User: What surface does this antibody Fv cover on its target, a bacterial DUF2452 domain-containing protein?

Target: MSLKIKGILQKINFIETDMDLHKQILVSIPSHEKTEIKAIISRIADKKQQIHELRQKIKQIDEDEYNKIIAIENSVLTFRQIAKDKQFTQVNTLNESGVCFITFIDGTRLDCLVTAKEENGNWTVLTLEGETKEYPGELIK

Starting design: VH: QITLKESGPTLVKPTQTLTLTCTVSGFSLDSNFLHWIRQPPGKALEWLGVILSPGHKAYNAAFMSRLTITKDNSKNQVVLTMNNMDPVDTATYYCARQGNISSGMDYWGQGTLVTVSS VL: DIQMTQSPSSLSASVGDRVTITCKASQDIEKYLAWYQQKPGKAPKLLIYDASTRHTGVPDRFSGSGYGTDFTFTISSLQPEDIATYFCQQLASLFHTFGQGTKLEIK

A model of the two together, with the target as the first chain:
Amino acid sequence: MSLKIKGILQKINFIETDMDLHKQILVSIPSHEKTEIKAIISRIADKKQQIHELRQKIKQIDEDEYNKIIAIENSVLTFRQIAKDKQFTQVNTLNESGVCFITFIDGTRLDCLVTAKEENGNWTVLTLEGETKEYPGELIK
Amino acid sequence: QITLKESGPTLVKPTQTLTLTCTVSGFSLDSNFLHWIRQPPGKALEWLGVILSPGHKAYNAAFMSRLTITKDNSKNQVVLTMNNMDPVDTATYYCARQGNISSGMDYWGQGTLVTVSS
Amino acid sequence: DIQMTQSPSSLSASVGDRVTITCKASQDIEKYLAWYQQKPGKAPKLLIYDASTRHTGVPDRFSGSGYGTDFTFTISSLQPEDIATYFCQQLASLFHTFGQGTKLEIK
């Protein structure tokens, strides 16, 4: 990964962190503060646009790297949506990037979402690469 | 009418924890951003952090590991705690109000000079 | 974080002169910039927010302009009481930052 792309990704991460704080503040603002609510919503929209423009700069520099980044982000969003929609409270042991994972009894970690526990004792998982795999449940911590 | 006043120790030894209190009057802490800013003698303003509510605050990355800001609405107070003080932390410390996310900081306390020396 | 760079660091001007101070942001901050005046031993005083909106009670000789990354603060006719240090501040991010300041002196 080039130094220029690494710098753009750092800017994106900063804006995403700041946008998440704006979203948290939006929930806290009393509903009668309509002007403030609109200002915060407008700021969030502007930050989304800034992130989009920065991602387009990455694409212009190295389209293969852009495609890898987008693929990982789409997998993370899919994992979060599935985890949110179901019963898993359960859930979710998250890695440092907010992605679900399992730990095998040998200590090995796999970034994946558990989608089913089968009657035969196997666990079905969805990997970040989009593959569906089964593992014997007795091998998972 | 609207006032902010910083209070706390003016002399702190290296490695000690600084606790400063900003007492406010004339506005509600519930709907106002409260900032801490410091200024070393003869130097630029340095933003430390902001709090709106207990779950909604931000800190300057350079100070995150040793900085805590809390709000006590019942006492009209915002408290700054900064661990592991060092002589480079010698500065005038201000609290300031921001009425909404787009406006500037329109009311400031008078500031309190905190000297860190052995 | 977003770095703010002011120019010049200091300047000297005569009463009646037009004074211009600039501020550059390391990232697009749109209009979300404030200007402050600070006199020795005093807390900063808000002059301008949203790049160009004067705060209540600020004389009209103080003005600001800019959008994105490049901002300008102007005193149209310098007065003796305008001796101070001037700071810009970005408010686009909740992780706020100030410029390093511009010290203004009278010749």

Reply: It covers a mostly helical surface. One stretch of the target offers hydrophobic Phe14, Leu21 and Ile25 around Asp18, and another carries charged Glu36, Arg43, Asp46 and Lys47. All structures and binding outcomes here are computed predictions, not measurements. Numbering runs sequentially along each chain.

User: How does the first round go, with heavy-chain H56L?

Reply: His56, in CDR-H2, rests against target Gln24. With leucine, predicted affinity is about the same, so the start remains the incumbent. Leu56 reaches target Ile25 as well as Gln24, without evident benefit.

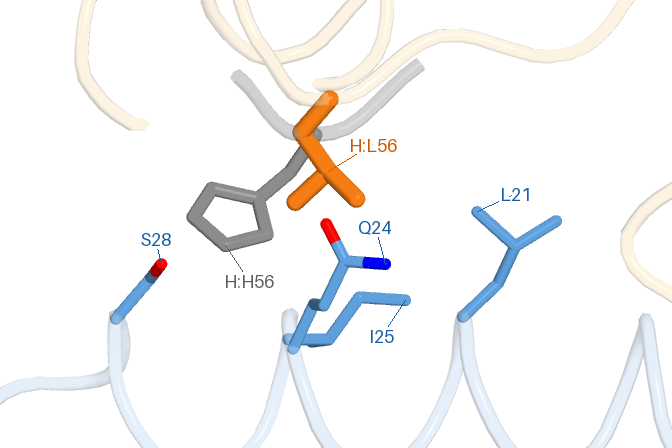
Heavy-chain H56L, with the old side chain gray, the new one orange, and target Leu21, Gln24, Ile25 and Ser28 blue. In every panel, a dashed line is a polar contact in that particular model; some don't hold up in repeat predictions, and the text doesn't count them.

User: What about heavy-chain I101Y?

Reply: Ile101, in CDR-H3, lies against target Glu36, Ile40 and Arg43, with backbone hydrogen bonds to Glu36 and Arg43. The variant is predicted to bind far more weakly. It has no reliable modelled placement, so crowding by the larger ring is only a possible cause.

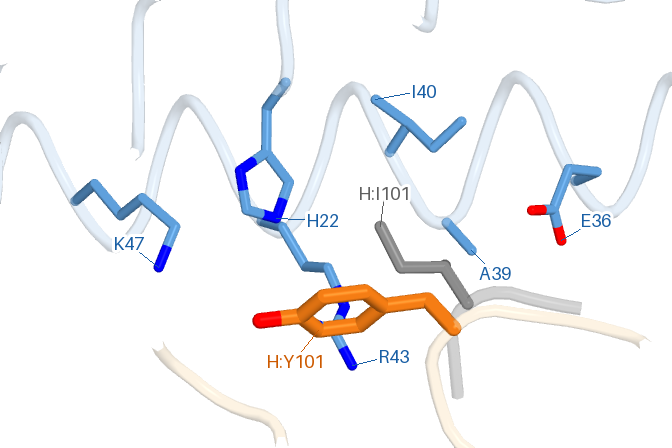
Heavy-chain I101Y overlaid on the earlier pose, near target Glu36, Ile40 and Arg43.

User: And heavy-chain K57M together with light-chain L94T?

Reply: Heavy-chain Lys57 only grazes target Leu21. Light-chain Leu94, in CDR-L3, nestles among target Leu21, His22 and Ile25, and its backbone hydrogen-bonds to Asp18. The pair is far inferior by the score, and its contacts are uncertain. Losing leucine's packing is a plausible cause, but the mutations are not separated.

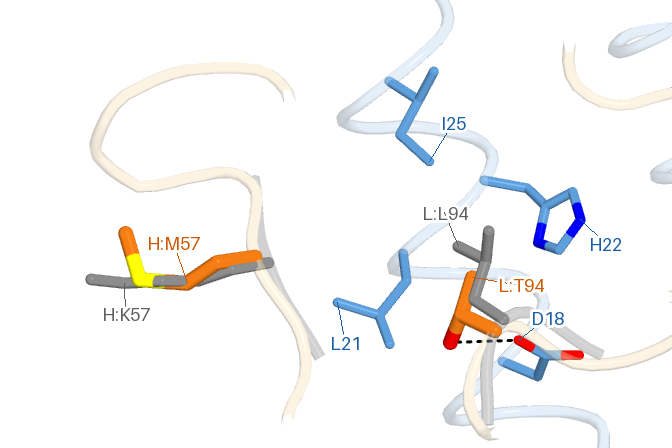
Light-chain L94T and heavy-chain K57M, with target Asp18, Leu21, His22 and Ile25.

User: What does heavy-chain F33V do?

Reply: Phe33, in CDR-H1, leans on target Ile25. Valine is predicted to destabilize the complex greatly. No dependable arrangement emerges, but valine may be too short to fill the ring's space.

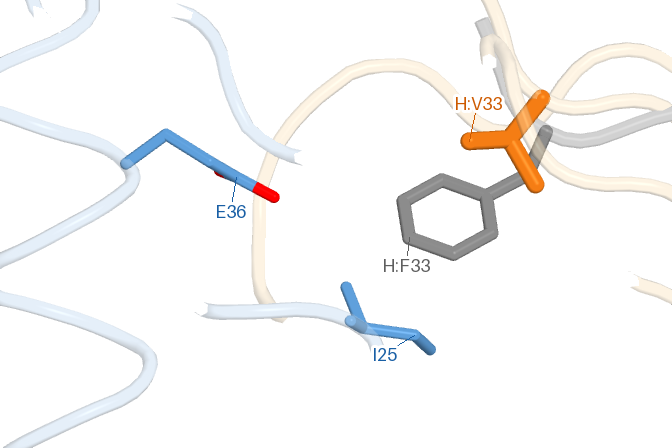
Heavy-chain F33V superimposed on the earlier pose, with target Ile25 and Glu36.

User: How about heavy-chain L52F?

Reply: Leu52, in CDR-H2, also touches target Ile25. This variant is predicted to bind more tightly and becomes the incumbent. Phe52 keeps the same partner, and its broader side chain may cover that hydrophobic spot more fully.

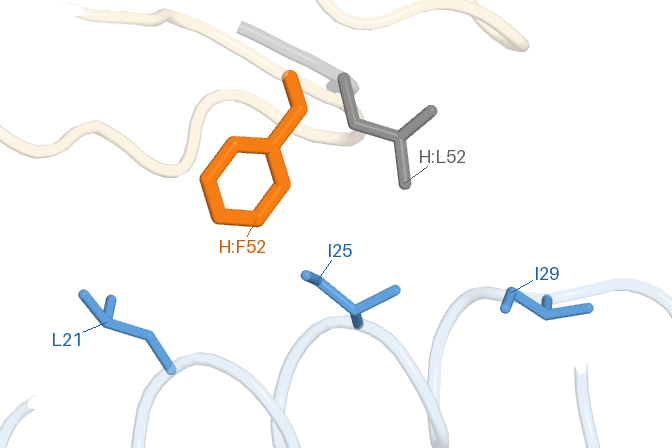
Heavy-chain L52F beside target Leu21, Ile25 and Ile29.

User: What happens with light-chain Y32N and L94H?

Reply: Tyr32, in CDR-L1, lies against target Arg43, while Leu94 occupies the target's Leu21, His22 and Ile25 patch. In silico, the pair underperforms the incumbent by a wide margin. Its placement is unresolved, and either polar replacement could sacrifice packing.

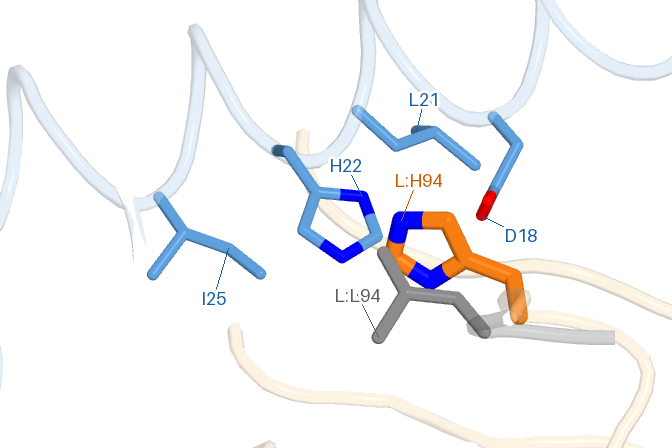
Light-chain L94H overlaid on the earlier pose, with target Asp18, Leu21, His22 and Ile25.

User: And light-chain L94N alone?

Reply: This changes only the leucine on that patch, whose backbone bonds to target Asp18. Predicted affinity is far lower, with no trustworthy geometry to inspect. Asparagine is close to leucine in size but polar, suggesting a need for hydrophobic packing that also fits the threonine and histidine variants.

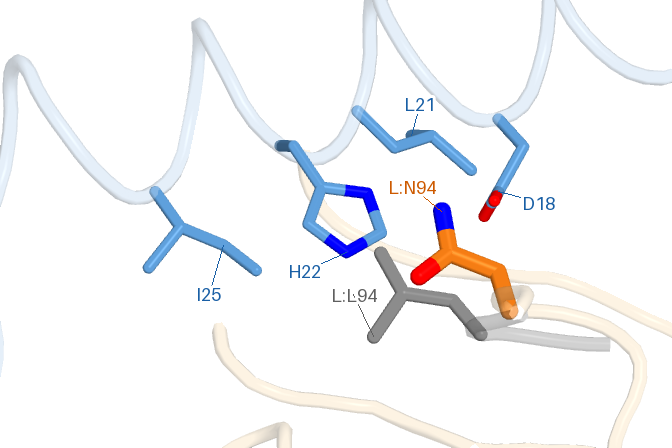
Light-chain L94N set onto the earlier pose, with target Asp18, Leu21, His22 and Ile25.

User: What comes of heavy-chain S53G with light-chain F95L?

Reply: Heavy-chain Ser53 brushes target Ser28, and light-chain Phe95, in CDR-L3, spans target Phe14, Thr17, Asp18 and Leu21. The combination is inferior by the score. Gly53 still brushes Ser28 and heavy-chain Ala58 picks up Leu21, but Leu95 retains only Phe14 and Leu21. That reduced coverage may be responsible, though glycine's flexibility could contribute.

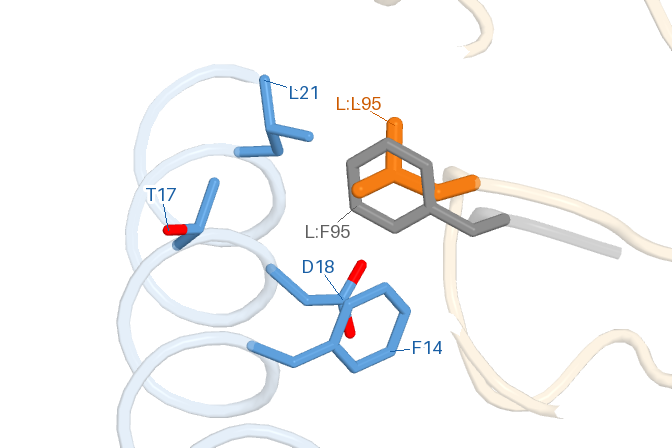
Light-chain F95L with target Phe14, Thr17, Asp18 and Leu21.

User: How does light-chain Y32A fare?

Reply: It removes the ring lying against target Arg43, and the variant is predicted to bind more weakly. Ala32 scarcely reaches the arginine, and light-chain Glu30 loses its packing against target Asp46. The ring probably both cushions Arg43 and helps position its own loop.

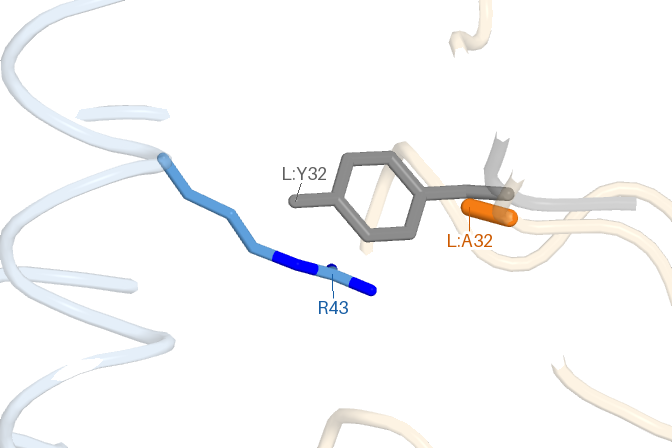
Light-chain Y32A beside target Arg43.

User: What about light-chain E30Y?

Reply: Glu30, in CDR-L1, touches target Asp46, putting negative charges close together. The tyrosine variant outperforms the incumbent in silico and replaces it. Tyr30 contacts target Asp46 and Gln50, and light-chain Asp28 gains a backbone hydrogen bond to Gln50. Added packing and relief of repulsion may both help in this background.

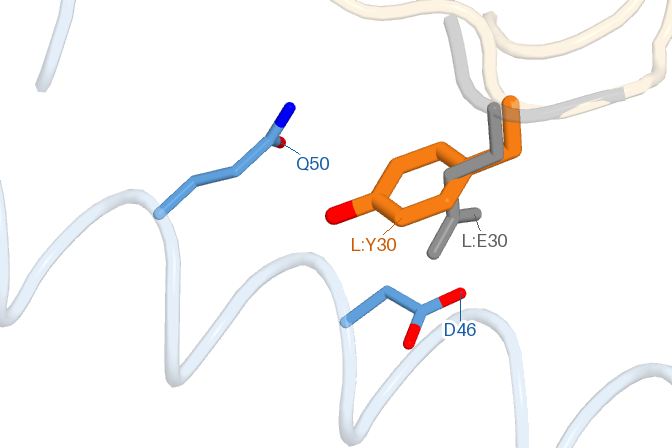
Light-chain E30Y with target Asp46 and Gln50.

User: And heavy-chain H56V with light-chain A92S?

Reply: In the incumbent, heavy-chain His56 touches and hydrogen-bonds to target Gln24. Light-chain Ala92, in CDR-L3, bonds through its backbone to target Arg43 and Lys47. The pair is predicted to stabilize the complex, and both mutations carry forward. Val56 gives up the hydrogen bond but meets Gln24 and Ile25, while Ser92 keeps the backbone bonds. Leucine at heavy-chain 56 makes similar contacts without benefit, so the contacts do not explain the gain, and neither mutation can take sole credit.

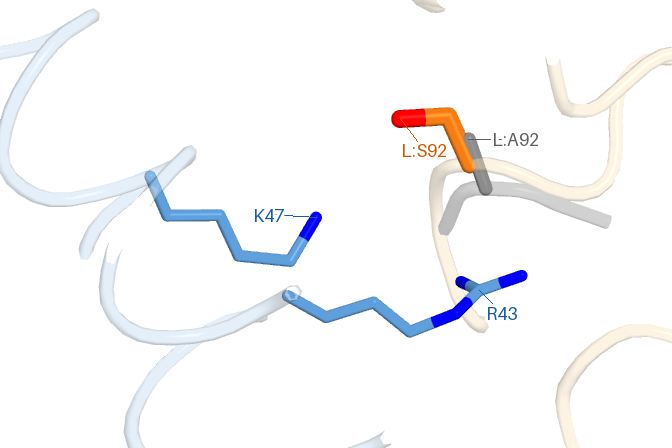
Light-chain A92S with target Arg43 and Lys47.

User: What do heavy-chain I101D and light-chain L91D do together?

Reply: Heavy-chain Ile101 sits against target Glu36, Ile40 and Arg43, and light-chain Leu91, in CDR-L3, makes a backbone hydrogen bond to Arg43. Predicted affinity is much lower, and the model settles on no convincing complex. Aspartate at 101 could lose packing and repel Glu36, though its share of the damage is unknown.

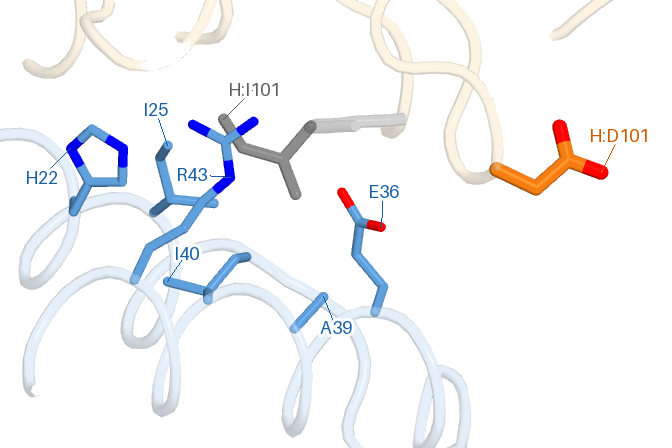
Heavy-chain I101D overlaid on the earlier pose, near target Glu36, Ile40 and Arg43.

User: What if light-chain Y30E restores the glutamate?

Reply: Tyr30 now rests on target Asp46 and Gln50 and hydrogen-bonds to the Asp46 backbone. The reversal is roughly level by the score, so the incumbent keeps tyrosine. Glu30 again sits near the like charge of Asp46, while heavy-chain Phe52 gains contact with target Ile29 and heavy-chain Ser102 bonds to target Arg43. These gains may compensate, and tyrosine's advantage appears to depend on the background.

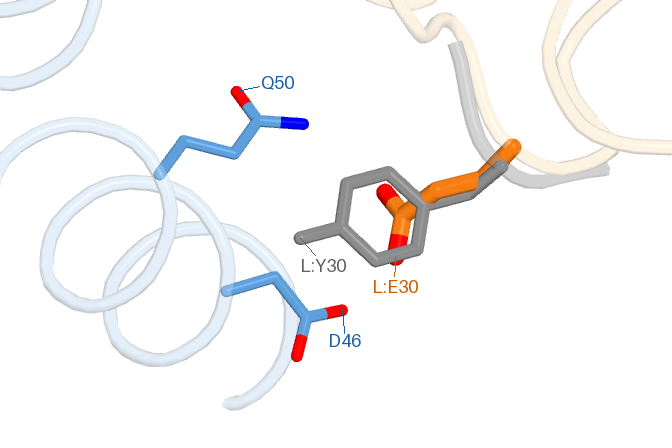
Light-chain Y30E with target Asp46 and Gln50.

User: How does a round pairing heavy-chain F33V and light-chain L91D go?

Reply: Heavy-chain Phe33 contacts target Ile25, and the light-chain Leu91 backbone bonds to target Arg43. The variant underperforms in silico, leaving the incumbent in place. Val33 has no persistent target contact. Asp91 keeps its backbone bond, but light-chain Ser92 loses its own to Arg43, while heavy-chain Pro54 gains contact with target Ser28. Lost ring packing fits both F33V rounds, although the contacts do not clearly explain the milder loss here.

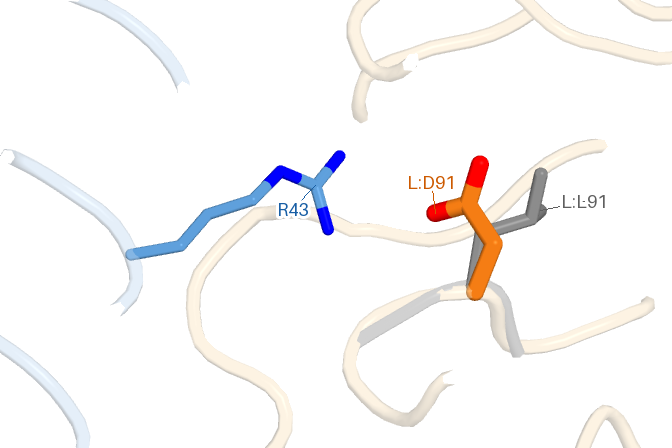
Light-chain L91D beside target Arg43.

User: Which design ranks highest overall?

Reply: The one carrying heavy-chain L52F and H56V with light-chain E30Y and A92S. It is predicted to bind far more tightly than the start, with moderate confidence in the modelled interface.

Final design: VH: QITLKESGPTLVKPTQTLTLTCTVSGFSLDSNFLHWIRQPPGKALEWLGVIFSPGVKAYNAAFMSRLTITKDNSKNQVVLTMNNMDPVDTATYYCARQGNISSGMDYWGQGTLVTVSS VL: DIQMTQSPSSLSASVGDRVTITCKASQDIYKYLAWYQQKPGKAPKLLIYDASTRHTGVPDRFSGSGYGTDFTFTISSLQPEDIATYFCQQLSSLFHTFGQGTKLEIK

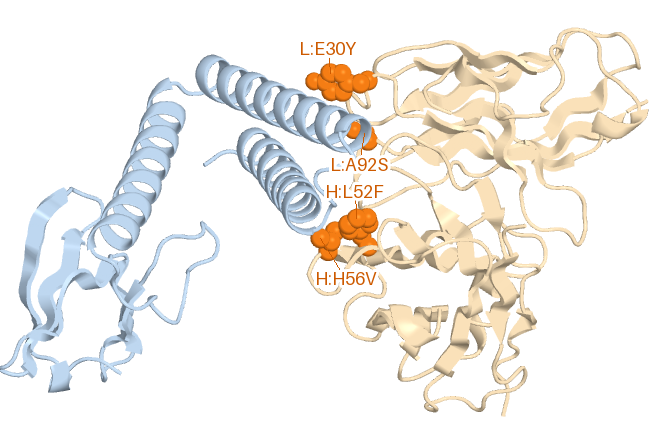
The whole final complex, with the target pale blue, the binder pale orange, and side chains that differ from the start as orange spheres.

User: What does this target want from a binder?

Reply: The predictions favor generous hydrophobic cover over target Phe14, Leu21 and Ile25, supplied by phenylalanines at heavy-chain 33 and 52, leucine at light-chain 94 and probably phenylalanine at light-chain 95. Around target Arg43, they favor heavy-chain Ile101, the ring of light-chain Tyr32, and backbone hydrogen bonds from light-chain 91 and 92. Heavy-chain Val56 and light-chain Ser92 are supported only as a pair, and light-chain Tyr30 near target Asp46 is a conditional preference.

They disfavor polar side chains at light-chain 94, small replacements for the rings at heavy-chain 33 and light-chain 32, and tyrosine at heavy-chain 101. Combinations placing aspartate near target Arg43 also fare poorly, so a nearby opposite charge seems no substitute for close packing.